Redesigning a minibinder for a DMP19 family protein

The target is a DMP19 family protein from Methylomicrobium lacus.

Target sequence: MADLIDTTVDKLIRRGFDPMRSPFAHKVAVMLVTAQGIIDNGGFEYLFGNPFHQETRLEDFIAVYEAVGAAKSAEAFQVALTRWREGLSDFESLDAVLWANSEANYKKLDEYIVNHESEYV

Starting binder: MKEKIKKLAKAVEKALKLIGIIKVKFSEEYKKKLEEDFTKKSLYRIAKGIYLGLYMSGKHEEAKALEKFMADNFGFKKV

Nothing here has been measured: every structure and every effect on binding is a computer prediction.

Problem: In the starting binder, loop residue I21 rests on target Y46, and K78 in the tail grazes target D10. On the third helix, K41 brushes target E103 and I46 lies against target D40 and N41. Is the design with I21L, K41H, I46H and K78R a poorer binder?

Solution: No, it is predicted to be about equivalent, and the starting binder remains the current lead. Binder H46 hydrogen-bonds to target N41 and Y46, while the other three new residues make no lasting contact. Gains and losses may cancel.

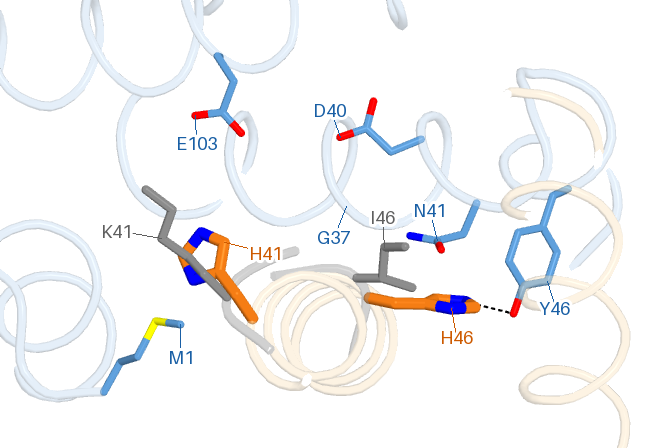
Binder mutations I46H and K41H near target D40, N41, Y46 and E103, with old side chains in gray, new ones in orange and target residues in blue. Throughout, dashed lines are the polar contacts of just the one model drawn; the description keeps to bonds found in a majority of the models.

Problem: Binder I50, on the third helix, sits against the aromatic rings of target Y46 and F52. What's the verdict on I50V?

Solution: Neutral. Predicted binding is essentially unchanged, so the lead stays. Valine is one carbon shorter but reaches both rings, which probably explains the tolerance.

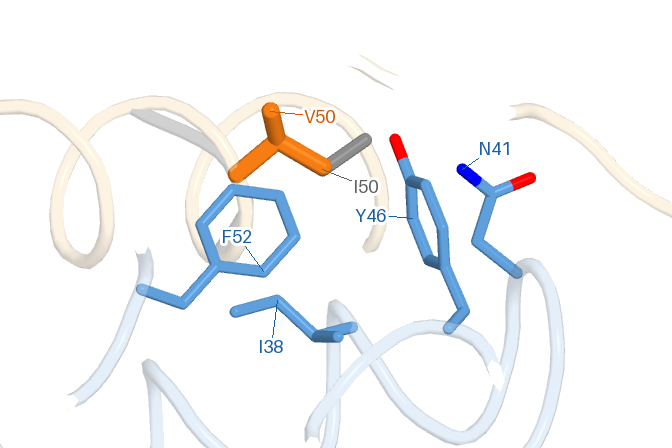
Binder I50V beside target I38, N41, Y46 and F52.

Problem: Further along that helix from I50, binder Y55 leans on target I13. What happens to binding if we go with I50F and Y55F?

Solution: Very little in the model, and neither is kept. Binder F50 adds target I38 and N41 to its neighbours, and F55 still meets target I13. There seems to be room for a ring at position 50, but no evident reward.

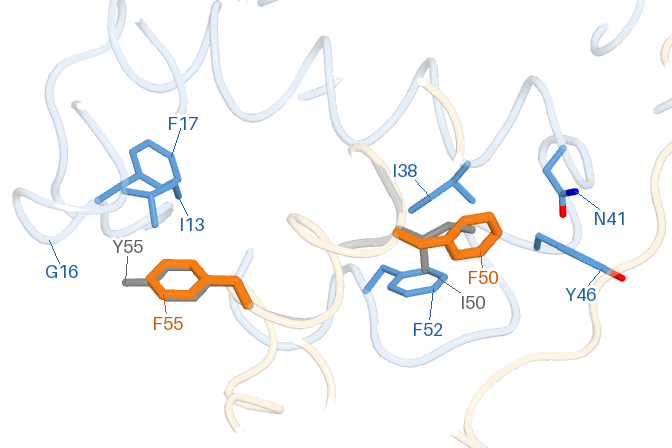
Binder I50F and Y55F with target I13, I38, N41, Y46 and F52.

Problem: Binder F26, in a loop, touches target N41, and M56 on the third helix nestles against target F17, P19 and T34. In the binder's tail, F76 and K78 skim target D10. Good or bad for binding: F26S, M56G, F76N and K78H?

Solution: Neither, by prediction, and the lead is unchanged. Binder S26, G56 and H78 make only glancing contacts, N76 makes no stable one, and L52 picks up target V30. The contacts do not explain why removing so much hydrophobic bulk costs so little.

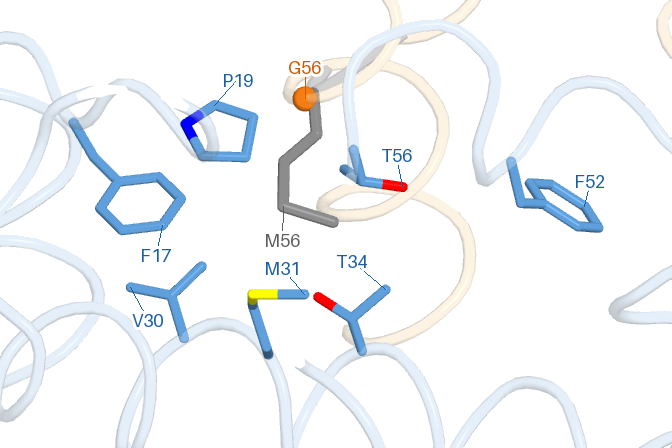
Binder M56G near target F17, P19 and T34.

Problem: Binder K33, on the second helix, has no regular partner on the target, and the terminal V79 only grazes target R14. How do K33R and V79S affect affinity?

Solution: Predicted affinity increases, and this design becomes the current lead. Binder R33 forms a salt bridge with target D40, hydrogen-bonds to its backbone and lies against target W99, while S79 makes no lasting contact. Arginine's flat, charged tip suits an acid beside an aromatic ring. That may help, although the two mutations are not separated here.

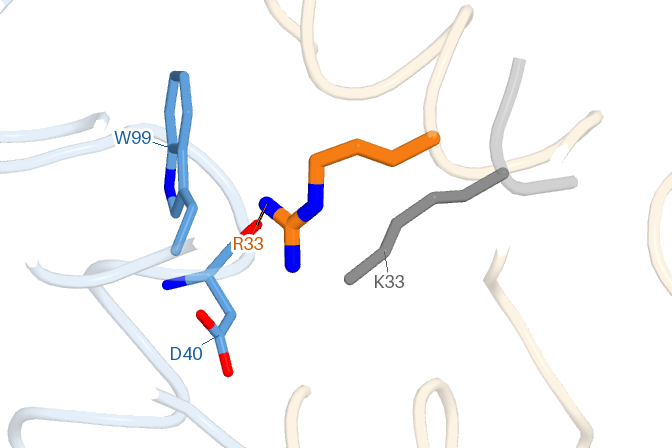
Binder K33R with target D40 and W99.

Problem: In this lead, binder F26 touches target N41, and I50 meets target N41, Y46 and F52. Is the design with F26L and I50V a poorer binder?

Solution: No, the model rates it about the same, and it is set aside. Both new residues lose touch with target N41, but V50 holds on to the two rings. Nonpolar contact with that polar asparagine may be worth little.

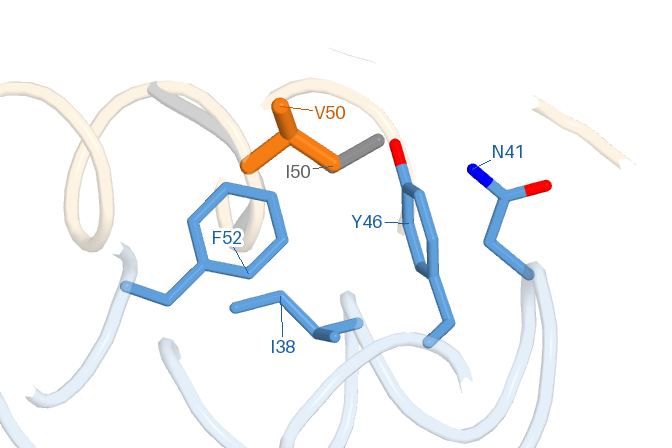
Binder I50V among target I38, N41, Y46 and F52.

Problem: Binder R33 engages target D40 and W99, and Y55 rests on target I13. What's the verdict on R33E and Y55F?

Solution: Neutral, with no clear change in predicted binding and no new lead. Binder F55 keeps the contact with target I13, but E33 has no stable partner. Reversing the charge removes the salt bridge at little apparent cost, which cautions against crediting the earlier gain to that bridge alone.

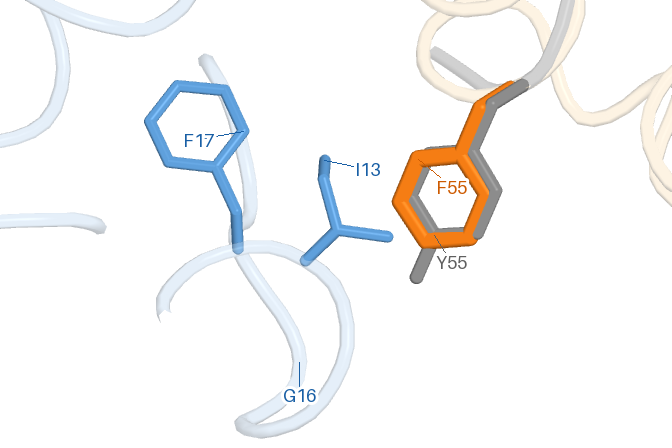
Binder Y55F beside target I13, G16 and F17.

Problem: In the binder's loops, K23 brushes target Y46 and N50, F26 touches target N41, and K59 lies on target P51. On the third helix, K48 forms salt bridges with target D6 and D10. What happens to binding if we go with K23G, F26K, K48F and K59R?

Solution: It is predicted to improve, and all four mutations enter the lead. Binder F48 trades the salt bridges for packing against target V9 and V33, while K26 hydrogen-bonds to target N41, including its backbone. Binder R59 stays on target P51, and G23 makes no lasting contact.

Nearby, binder R45 switches its salt bridge from target E103 to D6, and binder Y44 loses its hydrogen bond to that aspartate. Covering two valines with a ring and giving an asparagine a polar partner are both plausible gains, but neither is isolated.

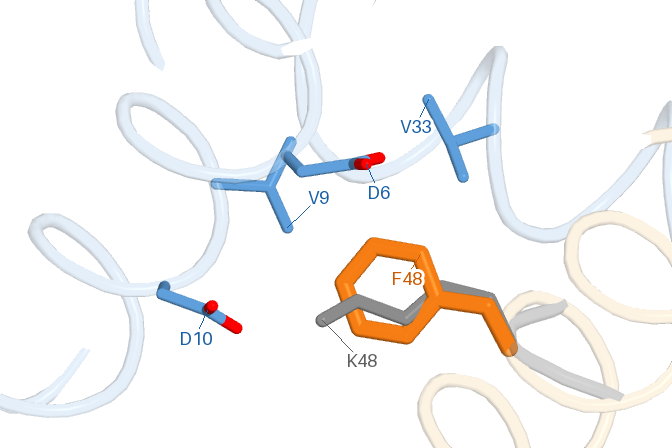
Binder K48F with target D6, V9, D10 and V33.

Problem: Neither binder V12, on the first helix, nor K78 in the tail now contacts the target consistently. Good or bad for binding: V12Y and K78P?

Solution: Bad, according to the model, so the lead stands. Binder Y12 gains a hydrogen bond to target N41, and P78 grazes target R14. However, binder R33, Y55 and S57 lose hydrogen bonds to the target backbone at D40, I13 and H53, respectively. A bulky ring or a stiffened tail may shift the whole fit.

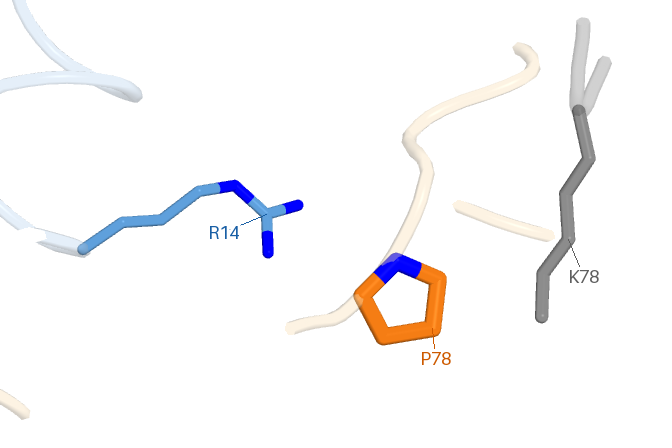
Binder K78P near target R14, with the earlier binder laid onto the new pose.

Problem: On the third helix, binder Y44 rests on target D6, while R45 forms a salt bridge with that aspartate and lies against target I5 and Y106. What is the effect of Y44P and R45Y on affinity?

Solution: Predicted affinity falls sharply, and the pair is dropped. The model cannot place this binder reliably, so no new contacts can be read. Proline lacks the backbone NH that helices use for hydrogen bonding, and tyrosine removes a positive charge beside an acid. Either could be responsible.

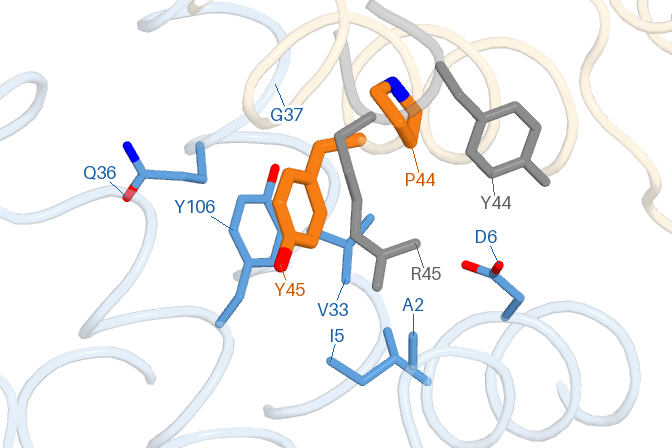
Binder Y44P and R45Y near target I5, D6 and Y106, laid onto the lead's pose.

Problem: Binder E13, on the first helix, just reaches target N41, and L52 on the third sits among target V9, I13, V33 and T34. Is the design with E13L and L52V a poorer binder?

Solution: Yes, it is predicted to be poorer, and it is not kept. Binder L13 still only skims target N41, V52 no longer reaches target V33 or T34, and K26 loses its hydrogen bonds to target N41. Valine may be too short for this largely hydrophobic patch, though E13L could share the blame.

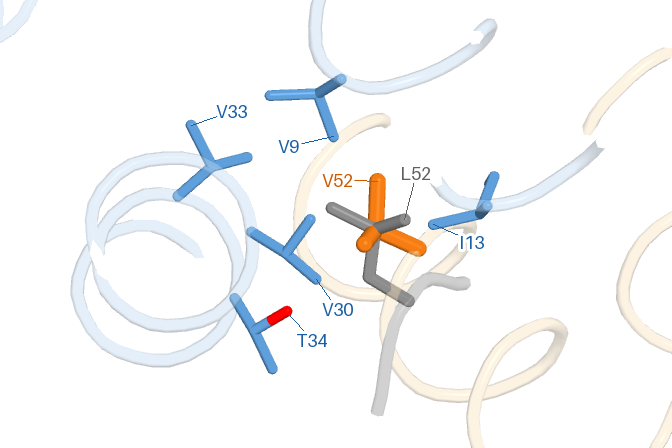
Binder L52V with target V9, I13, V33 and T34.

Problem: Binder K26 hydrogen-bonds to target N41, which Y30 on the second helix also touches. Binder R45 meets target I5, D6 and Y106, and I50 meets target I38, N41, Y46 and F52. What's the verdict on K26Y, Y30A, R45M and I50L?

Solution: Unfavourable, with much weaker predicted binding, so the lead holds. Binder Y26 bonds to target N41 but not to its backbone, and A30 touches target W99 instead. Binder M45 packs against target V33 and Y106 but cannot form the salt bridge, and L50 loses target N41 and F52. Both designs that replace R45 fare badly, suggesting that its charge matters, but each carries other mutations.

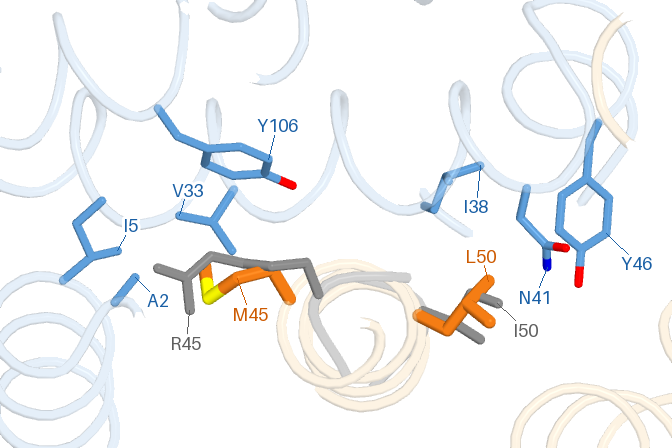
Binder R45M and I50L near target I5, V33, I38, Y46 and Y106.

Problem: Binder I50 still touches target I38, N41, Y46 and F52. What happens to binding if we go with I50V alone in this lead?

Solution: Nothing really; the prediction is roughly unchanged, and isoleucine stays. Valine now retains only target F52, so the other contacts appear dispensable.

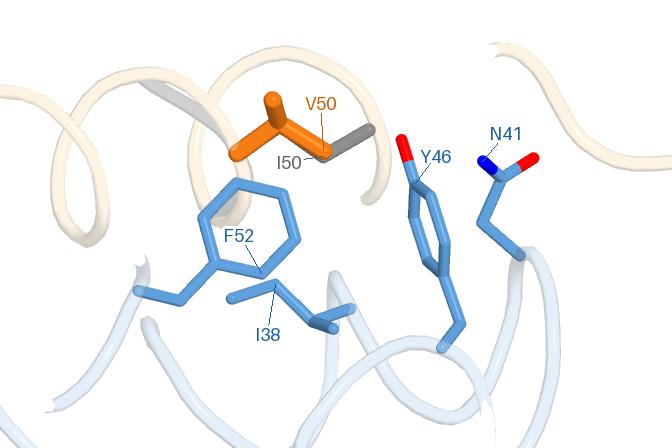
Binder I50V and target residues I38, N41, Y46 and F52.

Problem: Binder Y44, on the third helix, lies against target D6. Good or bad for binding: Y44F?

Solution: Good. Predicted binding improves, giving a new lead. Binder F44 keeps target D6 and adds target M1, while binder F76 settles against target D10. The tyrosine hydroxyl had already lost its bond to the aspartate, so removing it probably spares an unpaired polar group and leaves a ring better suited to methionine.

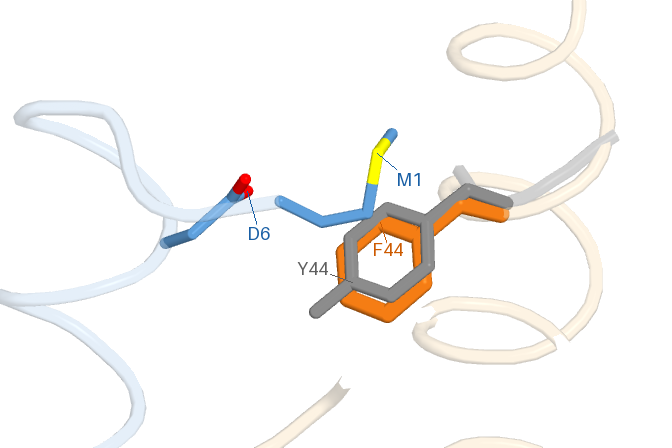
Binder Y44F with target M1 and D6.

Problem: With F44 in place, binder V12 and K78 still have no regular partners on the target. How do V12Y and K78P affect affinity now?

Solution: Predicted affinity drops steeply, and the lead is retained. Binder Y12 again hydrogen-bonds to target N41, and P78 grazes target D10. Meanwhile, binder K77 loses its salt bridge to target D10, E29 leaves target W99, and S57 loses its bond to the backbone of target Q54. As before, new contacts seem to come at the expense of established ones.

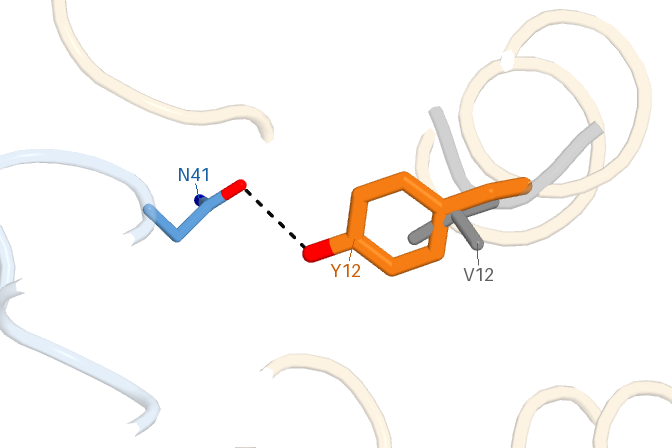
Binder V12Y beside target N41.

Problem: Binder loop residue V24 rests on target G42 and Y46. On the third helix, K41 forms salt bridges with target D3 and D6, G53 lightly touches target T34, I38, P51 and F52, and M56 meets target F17, P19 and T34. Is the design with V24W, K41V, G53I and M56V a poorer binder?

Solution: Yes, far poorer by prediction, and it is discarded. No dependable bound arrangement emerges. Glycine lets a helix approach closely, so isoleucine at binder position 53 may collide with the target. The bulky tryptophan, the lost salt bridges or the branched valine at 56 could also contribute.

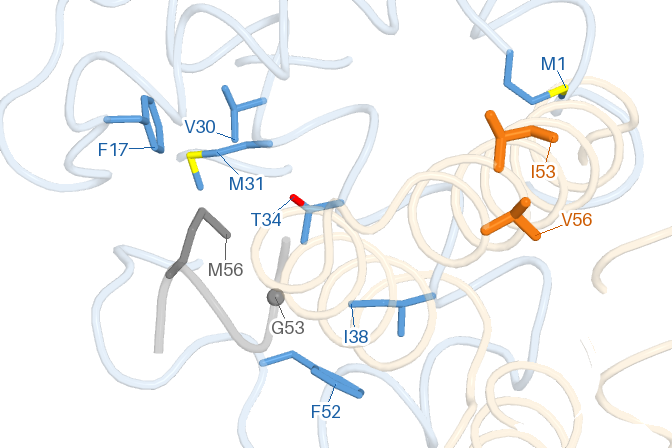
Binder G53I and M56V near target F17, T34, I38 and F52, laid onto the lead's pose.

The best design overall carries K23G, F26K, K33R, Y44F, K48F, K59R and V79S. It is predicted to bind far better than the starting binder, with a confidently modelled interface.

Final binder: MKEKIKKLAKAVEKALKLIGIIGVKKSEEYKKRLEEDFTKKSLFRIAFGIYLGLYMSGRHEEAKALEKFMADNFGFKKS

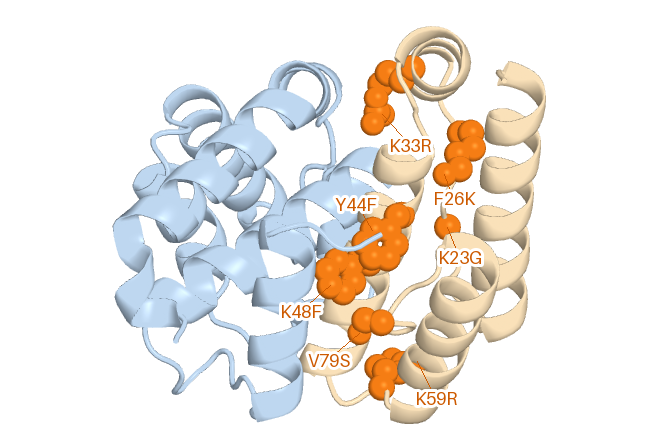
The final complex, with the target in pale blue, the binder in pale orange and side chains that differ from the start as orange spheres.

For this target, the predictions favor an interface carried by the binder's third helix. Its hydrophobic face has F44 against target M1 and D6, F48 over target V9 and V33, and a full-length leucine at 52 reaching target V9, I13, V33 and T34. Only the advantage of F44 is shown by a single mutation. Binder position 50 accepts isoleucine, valine or phenylalanine near target F52, and position 55 accepts either tyrosine or phenylalanine against target I13.

Around that face, the favored design places positive charges at binder 41 and 45 opposite target D3 and D6, a hydrogen-bond donor at 26 for target N41, and serine at 57 against the backbone of the target's P51 to Q54 loop. Binder R33 fits target D40 and W99 but appears replaceable.

The predictions argue against pairing V12Y with K78P. More tentatively, since these changes all came with others, they discourage proline at binder 44, losing the charge at 45, shortening L52, and adding bulk at 24 or 53.